Client: My target is the archaeal UPF0201 protein MMINT_17970, and the site is a patch of loops and neighbouring helices.

The target sequence is: MIVTAECECHPTEEKEKVCQAMHNIFPEGEITGDEHLTLVCESGEKLRNLIWDTQIRDSARSVLLRGRTDDSIHFTLNKQAAFMGKISFQDEHSALGNISVVIRDDNIDEVIDYLAESTIKEEDE

My starting minibinder, 86 residues long, is: MTKKEYYEKLLKQGMILQDFEEAIKLLKEFTDEEILDILEEVKDMDRKILEANIDDEEDIEKELEKHSAEAEAAVEEVLKERRANQ

Predicted starting complex, target first:
Amino acid sequence: MIVTAECECHPTEEKEKVCQAMHNIFPEGEITGDEHLTLVCESGEKLRNLIWDTQIRDSARSVLLRGRTDDSIHFTLNKQAAFMGKISFQDEHSALGNISVVIRDDNIDEVIDYLAESTIKEEDE
Amino acid sequence: MTKKEYYEKLLKQGMILQDFEEAIKLLKEFTDEEILDILEEVKDMDRKILEANIDDEEDIEKELEKHSAEAEAAVEEVLKERRANQ
């Protein structure tokens, strides 16, 4: 899988804090940019662990499915929650914006199952 | 939206992700009364964010004290500078 995450680093924001928010979710990612930060990595392991450890798999799965295409998923993460090491899919009206995530894979349904396997039997077909 | 309105909107998002030195620069665009209003809103926002993301009440209060102190220090620096220029 290829993970691409993007977020704004506004003039008022400390770049190191915004980078930390992204790395809390994707610690293996390489970040480039200044005002528009782009993270690229090939692992969703930390994201998976956060989803599973907080027991939000069914909620997260619903979000991932809403942003699904044939070979990708798109979702947003609350940037301030990410800075505190938390996963929040809430789309809040923040002037500082959120982290936009696209994950691409030829077998995107396997990625969705990897990140947020359903606890409900009929969704795993 | 004016530049000043944009800065106010950014500041009112709280201090958690923001840079102390940039906050001081932006506060200089505002009157003393506006600055005090912004300080109140920043503290309220920081509390809401911390309460939503931290389970332990003691940890919430520790982080809130830290971010509130940063916001208060930024305000005090601007107001102190203005008094010195009077």
């Amino acid at each position: 899988m290829i993970v691409t995450a993007e977020c704004e680093c506004h003039p008022t924001e400390e770049k190191e804090k915004v980078c930390q928010a992204m790395h809390n979710i994707f610690p293996e990612g390489e970040i480039t940019g200044d005002e528009h930060l782009t993270l690229v990595c090939e692992s969703g392991e930390k994201l998976r662990n956060l989803i599973w450890d907080t027991q939000i798999r069914d909620s997260a799965r619903s979000v991932l499915l809403r942003g699904r295409t044939d070979d990708s998923i798109h979702f947003t993460l609350n940037k301030q929650a990410a800075f505190m090491g938390k996963i929040s899919f809430q789309d809040e009206h923040s002037a500082l914006g959120n982290i936009s995530v696209v994950i691409r894979d030829d077998n995107i349904d396997e990625v969705i199952d990897y990140l947020a396997e359903s606890t409900i039997k009929e969704e795993d077909e | 939206m004016t530049k000043k309105e944009y800065y106010e909107k950014l500041l009112k998002q709280g201090m958690i992700l923001q840079d102390f030195e940039e906050a001081i620069k932006l506060l200089k665009e505002f009157t003393d009364e506006e600055i005090l209003d912004i300080l109140e809103e920043v503290k309220d926002m920081d509390r809401k964010i911390l309460e939503a993301n931290i389970d332990d009440e003691e940890d919430i209060e520790k982080e809130l004290e830290k971010h509130s102190a940063e916001a208060e220090a930024a305000v005090e620096e601007v107001l102190k500078e203005r008094r010195a220029n009077q």

Consultant: The binder's Ile16 to Asp19 loop lies against target Thr12, Glu14, Lys17 and the helix bearing Phe83. Its first helix meets target Ala95, and its third reaches target Met84. Every structure and binding effect here, however plausible, is computed rather than measured. Each step is compared with the parent sequence, meaning the best design so far.

Client: Is the Gln18Thr + Asp19Tyr variant predicted to bind the target more strongly?

Consultant: No, it is predicted to bind far more weakly. Both original loop residues hydrogen-bond to target Thr12, Asp19 through its backbone. The variant has no reliable placement, and neither mutation can be blamed alone.

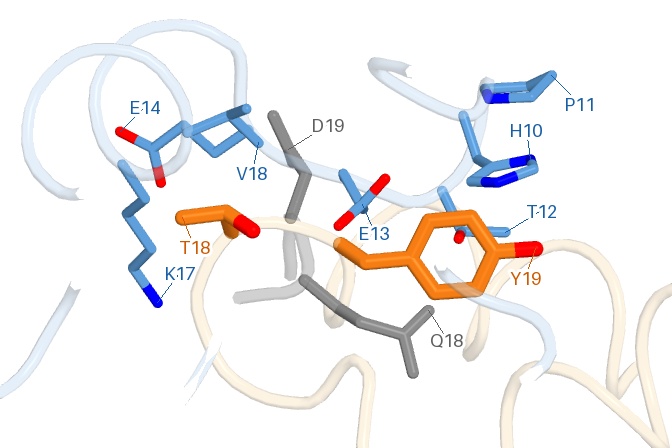
Gln18Thr + Asp19Tyr is overlaid on the parent pose near target Thr12 and Glu14, with old side chains gray, new ones orange and target residues blue. Throughout, dashed lines are the polar contacts of just the one model drawn; the text counts only contacts that most of the models share.

Client: Can I order Leu17Phe without worrying about losing binding?

Consultant: No, predicted binding drops sharply. This loop leucine nestles among target Lys17, Lys79, Gln80 and Phe83. With phenylalanine no convincing complex emerges, perhaps because a rigid ring fits that space poorly.

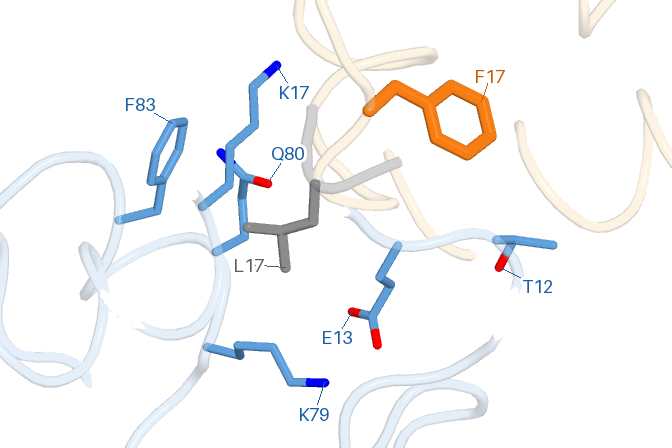
Leu17Phe is shown with target Lys17, Lys79, Gln80 and Phe83.

Client: Is Ile16Leu + Asn53Tyr tolerated without loss of affinity?

Consultant: No, computed affinity falls. Ile16 rests on target Phe83, and Asn53, in helix 3, on target Ala81 and Met84. Altered branching or added bulk could interfere, but the variant's position is too uncertain to tell.

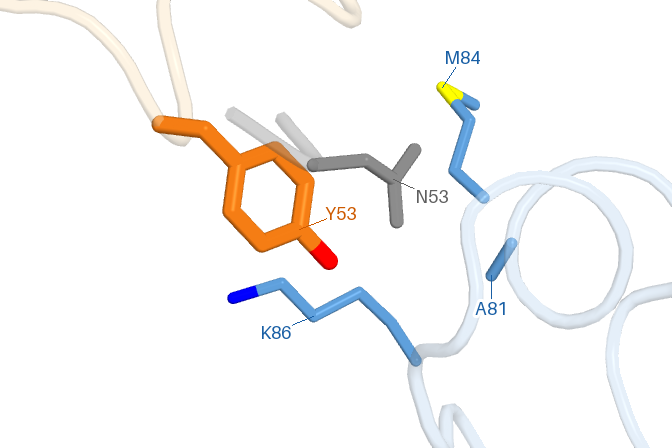
Asn53Tyr is overlaid on the parent pose near target Ala81 and Met84.

Client: Would Leu10Gln outcompete the parent sequence for the target?

Consultant: No, it is expected to lose badly. Leu10, in helix 1, touches target Thr12 and Ala95. The polar replacement leaves no dependable pose, suggesting that this spot needs hydrophobic packing.

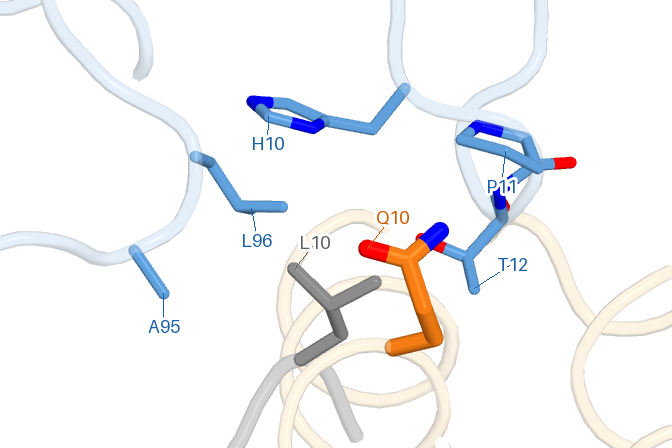
Leu10Gln is overlaid on the parent pose near target Thr12 and Ala95.

Client: Does Leu10His + Gln18Arg make this a better binder?

Consultant: No, a much worse one in prediction, with no settled placement. It replaces that same leucine and puts a long, charged side chain where Gln18 hydrogen-bonds to target Thr12. Either could be responsible.

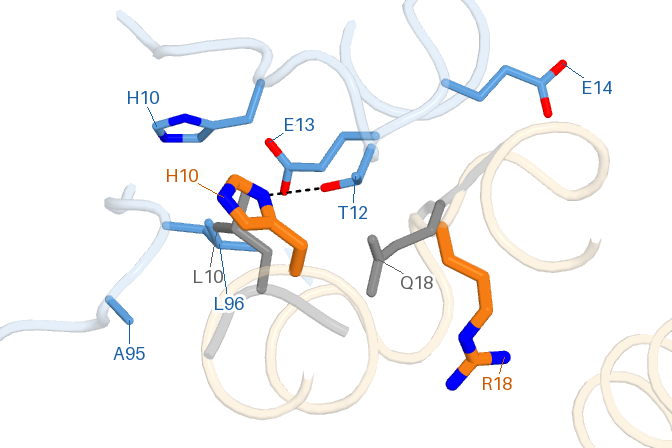
Leu10His + Gln18Arg is shown with target Thr12, Ala95 and Leu96.

Client: Is the Asp19Ser variant a weaker or stronger partner for the target?

Consultant: Stronger, the prediction says, so it becomes the parent sequence. Serine keeps the backbone hydrogen bond to target Thr12 and removes a negative charge beside target Glu14, plausibly easing repulsion. Elsewhere, the backbone of binder Met15 gains a bond to target Lys17, while binder Gln13 loses one to target Ser94.

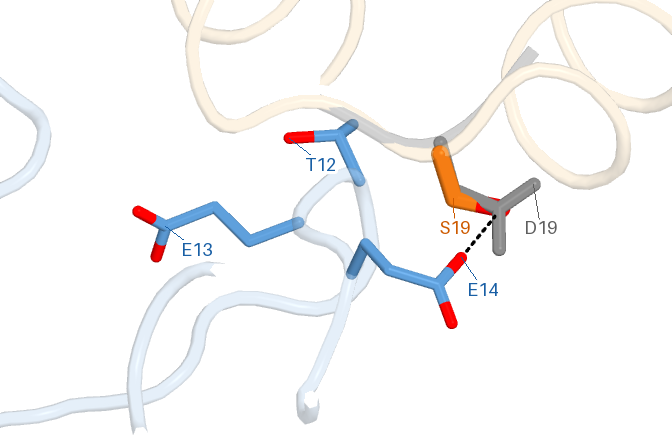
Asp19Ser is shown with target Thr12 and Glu14.

Client: Is Leu17His + Gln18Asn predicted to bind more strongly?

Consultant: No, modelled binding is weaker. Asn18 preserves glutamine's contacts, whereas His17 gains a hydrogen bond to target Glu13 but gives up packing against target Gln80 and Phe83. That lost packing is a likely cause, though the pair cannot prove it.

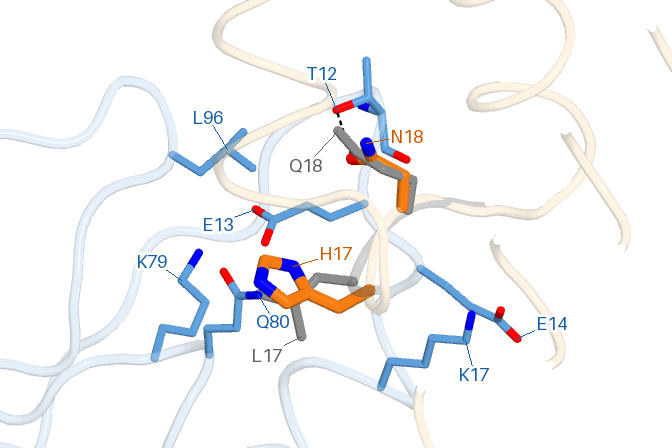
Leu17His + Gln18Asn is shown with target Thr12, Glu13 and Gln80.

Client: Can I order Gln13Leu + Ile16Leu without risking binding?

Consultant: No, binding is expected to fall steeply. Gln13, in helix 1, lies against target Ala95 and Leu96, and Ile16 against target Phe83. The variant cannot be placed reliably, so the cause stays open.

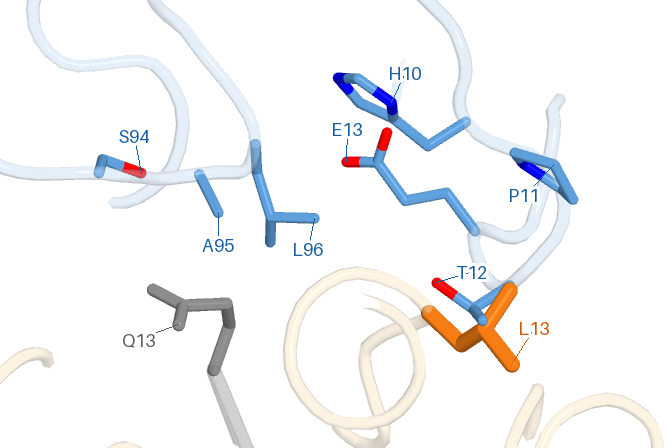
Gln13Leu is overlaid on the parent pose near target Ala95 and Leu96.

Client: Is Gln18Met tolerated without loss of affinity?

Consultant: Yes, predicted affinity even improves, and Met18 is carried forward. It loses the hydrogen bond to target Thr12 but still packs there, and its backbone still bonds to target Lys17. Binder Ile16 gains contact with target Gln80 and Met84, which may outweigh contacts lost at binder positions 10, 13 and 15.

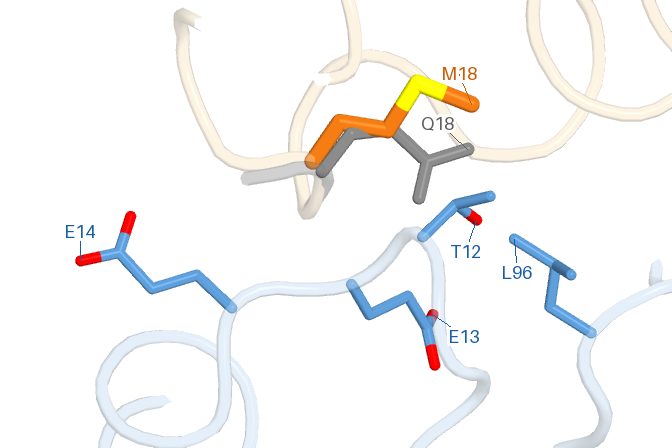
Gln18Met is shown with target Thr12 and Leu96.

Client: Would Gln13Met + His67Tyr outcompete the parent sequence?

Consultant: Plausibly not; they are modelled as evenly matched, so the parent stays. Met13 loses glutamine's hydrogen bond to the backbone of target Ala95, while Tyr67, in helix 4, touches target Phe83 as well as Met84. Gains and losses may cancel.

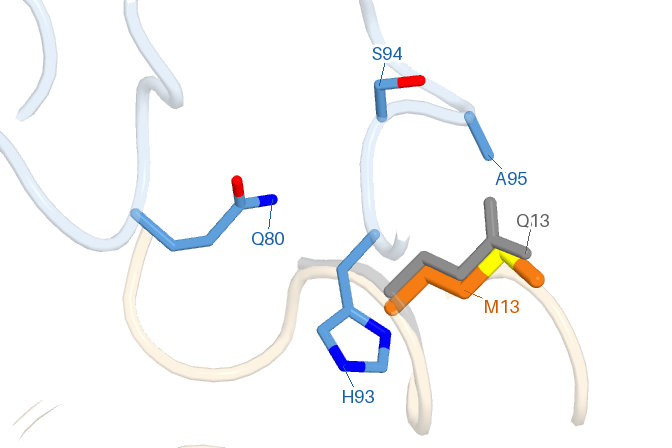
Gln13Met is shown with target Gln80, His93 and Ala95.

Client: Does Gln13Leu + Asn53Met make this a better binder?

Consultant: No, a far worse one is predicted. In the parent, Gln13 and Asn53 hydrogen-bond to the target backbone at Ala95 and Ile87, respectively. Neither new side chain can do that, though without a trustworthy pose this explanation is tentative.

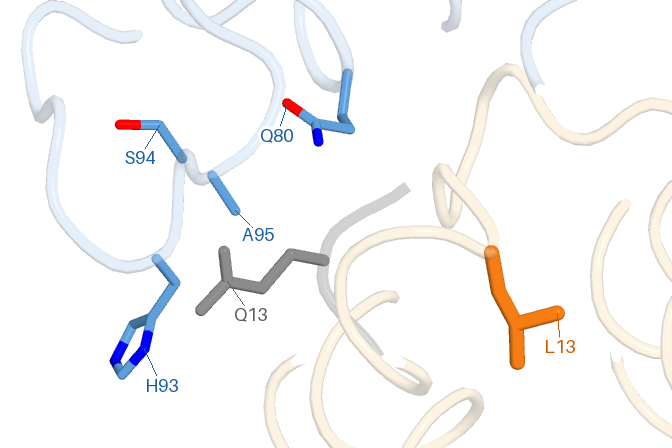
Gln13Leu is overlaid on the parent pose near target His93 and Ala95.

Client: Is the Met45Gln variant a weaker or stronger partner?

Consultant: Neither, by prediction, so Met45 stays. This helix 3 methionine touches target His93, while glutamine makes no lasting target contact. That contact therefore seems to contribute little.

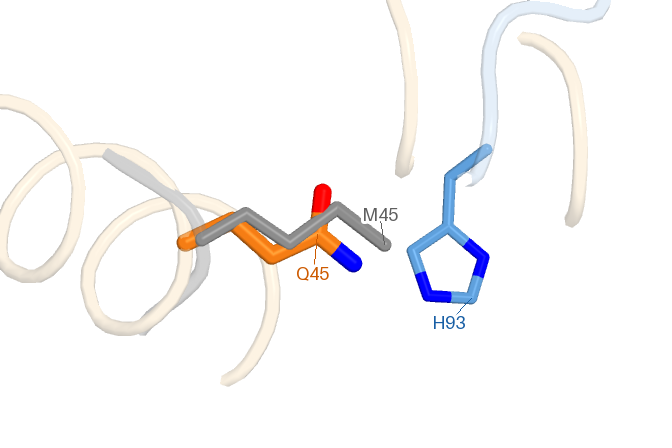
Met45Gln is shown with target His93.

Client: Is Leu17Tyr predicted to bind more strongly?

Consultant: No, computed binding is far weaker. Tyrosine reaches target Val18 and Ala21 and hydrogen-bonds to the backbone of target Lys79, but loses contact with target Gln80. Binder Ile16 also leaves target Met84. As with phenylalanine, the ring may distort the fit despite its new contacts.

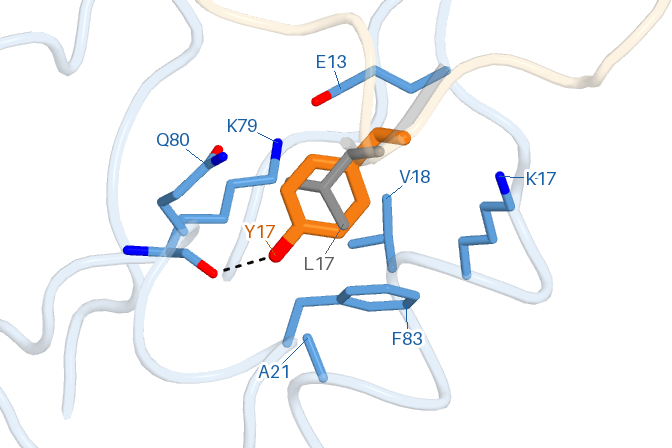
Leu17Tyr is shown with target Val18, Ala21, Lys79 and Gln80.

Client: Can I order Glu70Tyr without worrying about binding?

Consultant: No, binding is predicted to drop. Glu70, in helix 4, forms a salt bridge with target Lys17. Tyrosine substitutes a hydrogen bond, which probably cannot replace the attraction between opposite charges.

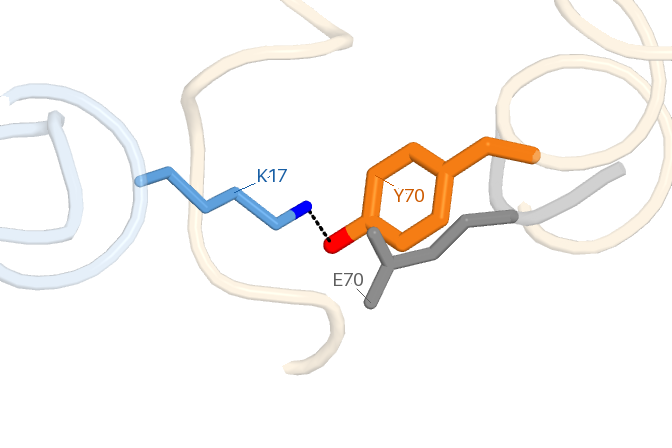
Glu70Tyr is shown with target Lys17.

Client: Is Leu26Gln + Asn53Asp tolerated without loss of affinity?

Consultant: No, much of the predicted affinity is lost, and no clear pose remains. Leu26, in helix 2, only grazes target Thr12 but might support the binder's fold. Aspartate's side chain cannot donate a hydrogen bond to the backbone of target Ile87 as asparagine's can. Either change might matter.

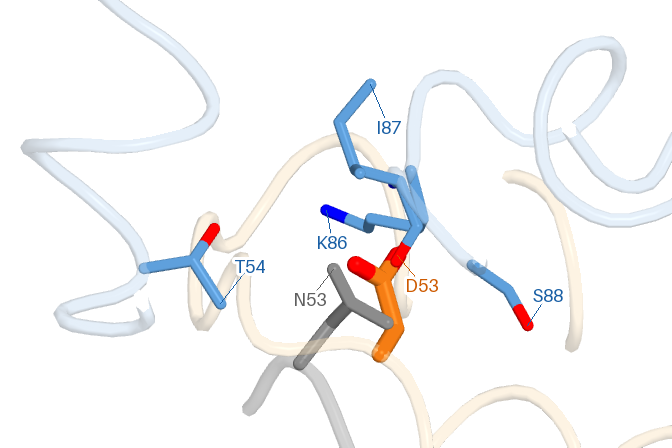
Asn53Asp is overlaid on the parent pose near target Thr54, Lys86 and Ile87.

Client: Would Asn53Tyr + Glu63Val outcompete the parent sequence?

Consultant: No, it is predicted to lose by a wide margin. Tyr53 meets target Ser88 instead of Thr54, Lys86 and Ile87, suggesting that the ring is too bulky for asparagine's place. Binder position 63, in helix 4, only brushes the target either way, but could still contribute.

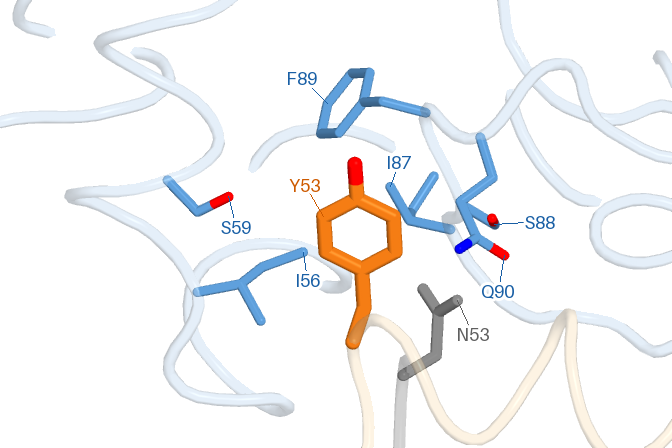
Asn53Tyr is shown near target Ile87 and Ser88, with the parent overlaid on the new pose.

Client: Does Gln13Glu + Asp46Leu make this a better binder?

Consultant: Yes, in prediction it does, and both mutations join the parent sequence. Glu13 keeps the hydrogen bonds to target Gln80 and Ala95, though it packs less. Leu46, in helix 3, replaces a charge against target Met84 with a hydrophobic surface. That looks a better match, but neither mutation is tested alone.

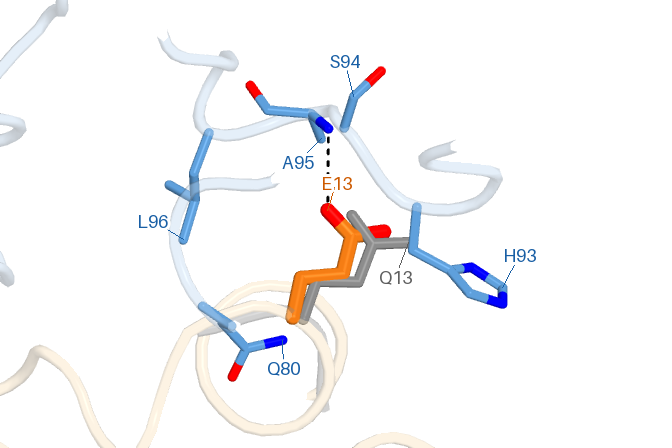
Gln13Glu is shown with target Gln80 and Ala95.

Client: Is Met18His + Ser19Asp a weaker or stronger partner?

Consultant: Stronger, as modelled, and both are carried forward. Unlike methionine, His18 hydrogen-bonds to both the side chain and backbone of target Thr12 and touches target Leu96. Asp19 makes a backbone bond to target Thr12, and the backbones of binder Met15 and Ile16 gain bonds to target Gln80. This network may outweigh the charge returning beside target Glu14; it does not show that aspartate itself helps.

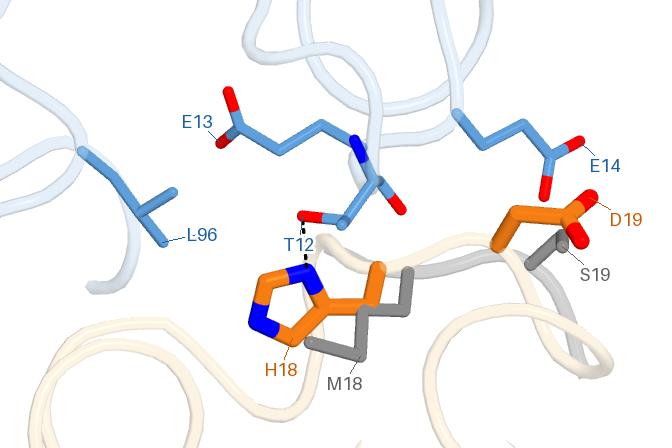
Met18His + Ser19Asp is shown with target Thr12, Glu14 and Leu96.

Client: Is Glu13Lys + His18Thr predicted to bind more strongly?

Consultant: No, predicted binding is far weaker. Lys13 loses the hydrogen bond to target Ala95, and Thr18 loses those to target Thr12. Binder Met15 and Ile16 also release their bonds to target Gln80, so the network appears to unravel.

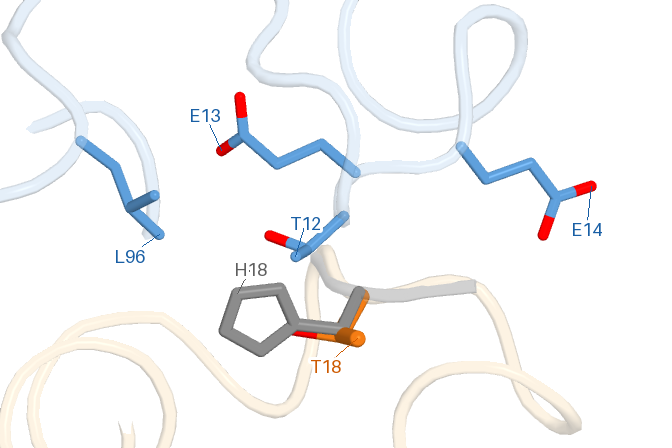
His18Thr is shown with target Thr12 and Leu96.

Client: Which design comes out best overall?

Consultant: The one carrying Gln13Glu + Gln18His + Asp46Leu, with position 19 back at aspartate. It is predicted to bind far better than the start, with a confidently modelled interface.

Its sequence is: MTKKEYYEKLLKEGMILHDFEEAIKLLKEFTDEEILDILEEVKDMLRKILEANIDDEEDIEKELEKHSAEAEAAVEEVLKERRANQ

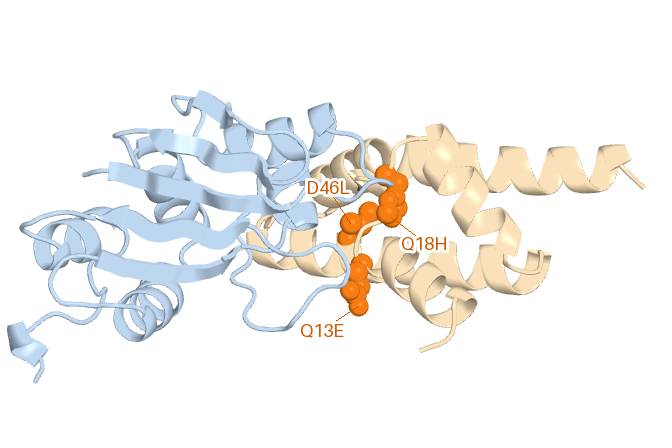
The whole final complex shows the target in pale blue, the binder in pale orange, and side chains differing from the start as orange spheres.

Client: What does this target want from a binder?

Consultant: The predictions favor a loop at binder positions 16 to 19 whose backbone bonds to target Thr12, Glu14, Lys17 and Gln80. Within it, they favor aliphatic Ile16 and Leu17 against target Phe83, and a residue at 18 that packs against target Thr12, with hydrogen-bonding histidine in the best design. Serine helps at 19 beside Gln18, while aspartate works beside His18.

Around that loop, they favor hydrophobic Leu10 near target Ala95 and acidic Glu70 opposite target Lys17. Paired mutations also point, less firmly, to glutamate or glutamine at 13, leucine at 46 against target Met84, and compact, neutral asparagine at 53.

They argue against rings at 17, polar replacements at 10 and losing the charge at 70. Variants with leucine at 13 or 16, threonine at 18 or tyrosine at 53 also fare poorly, though always alongside another mutation.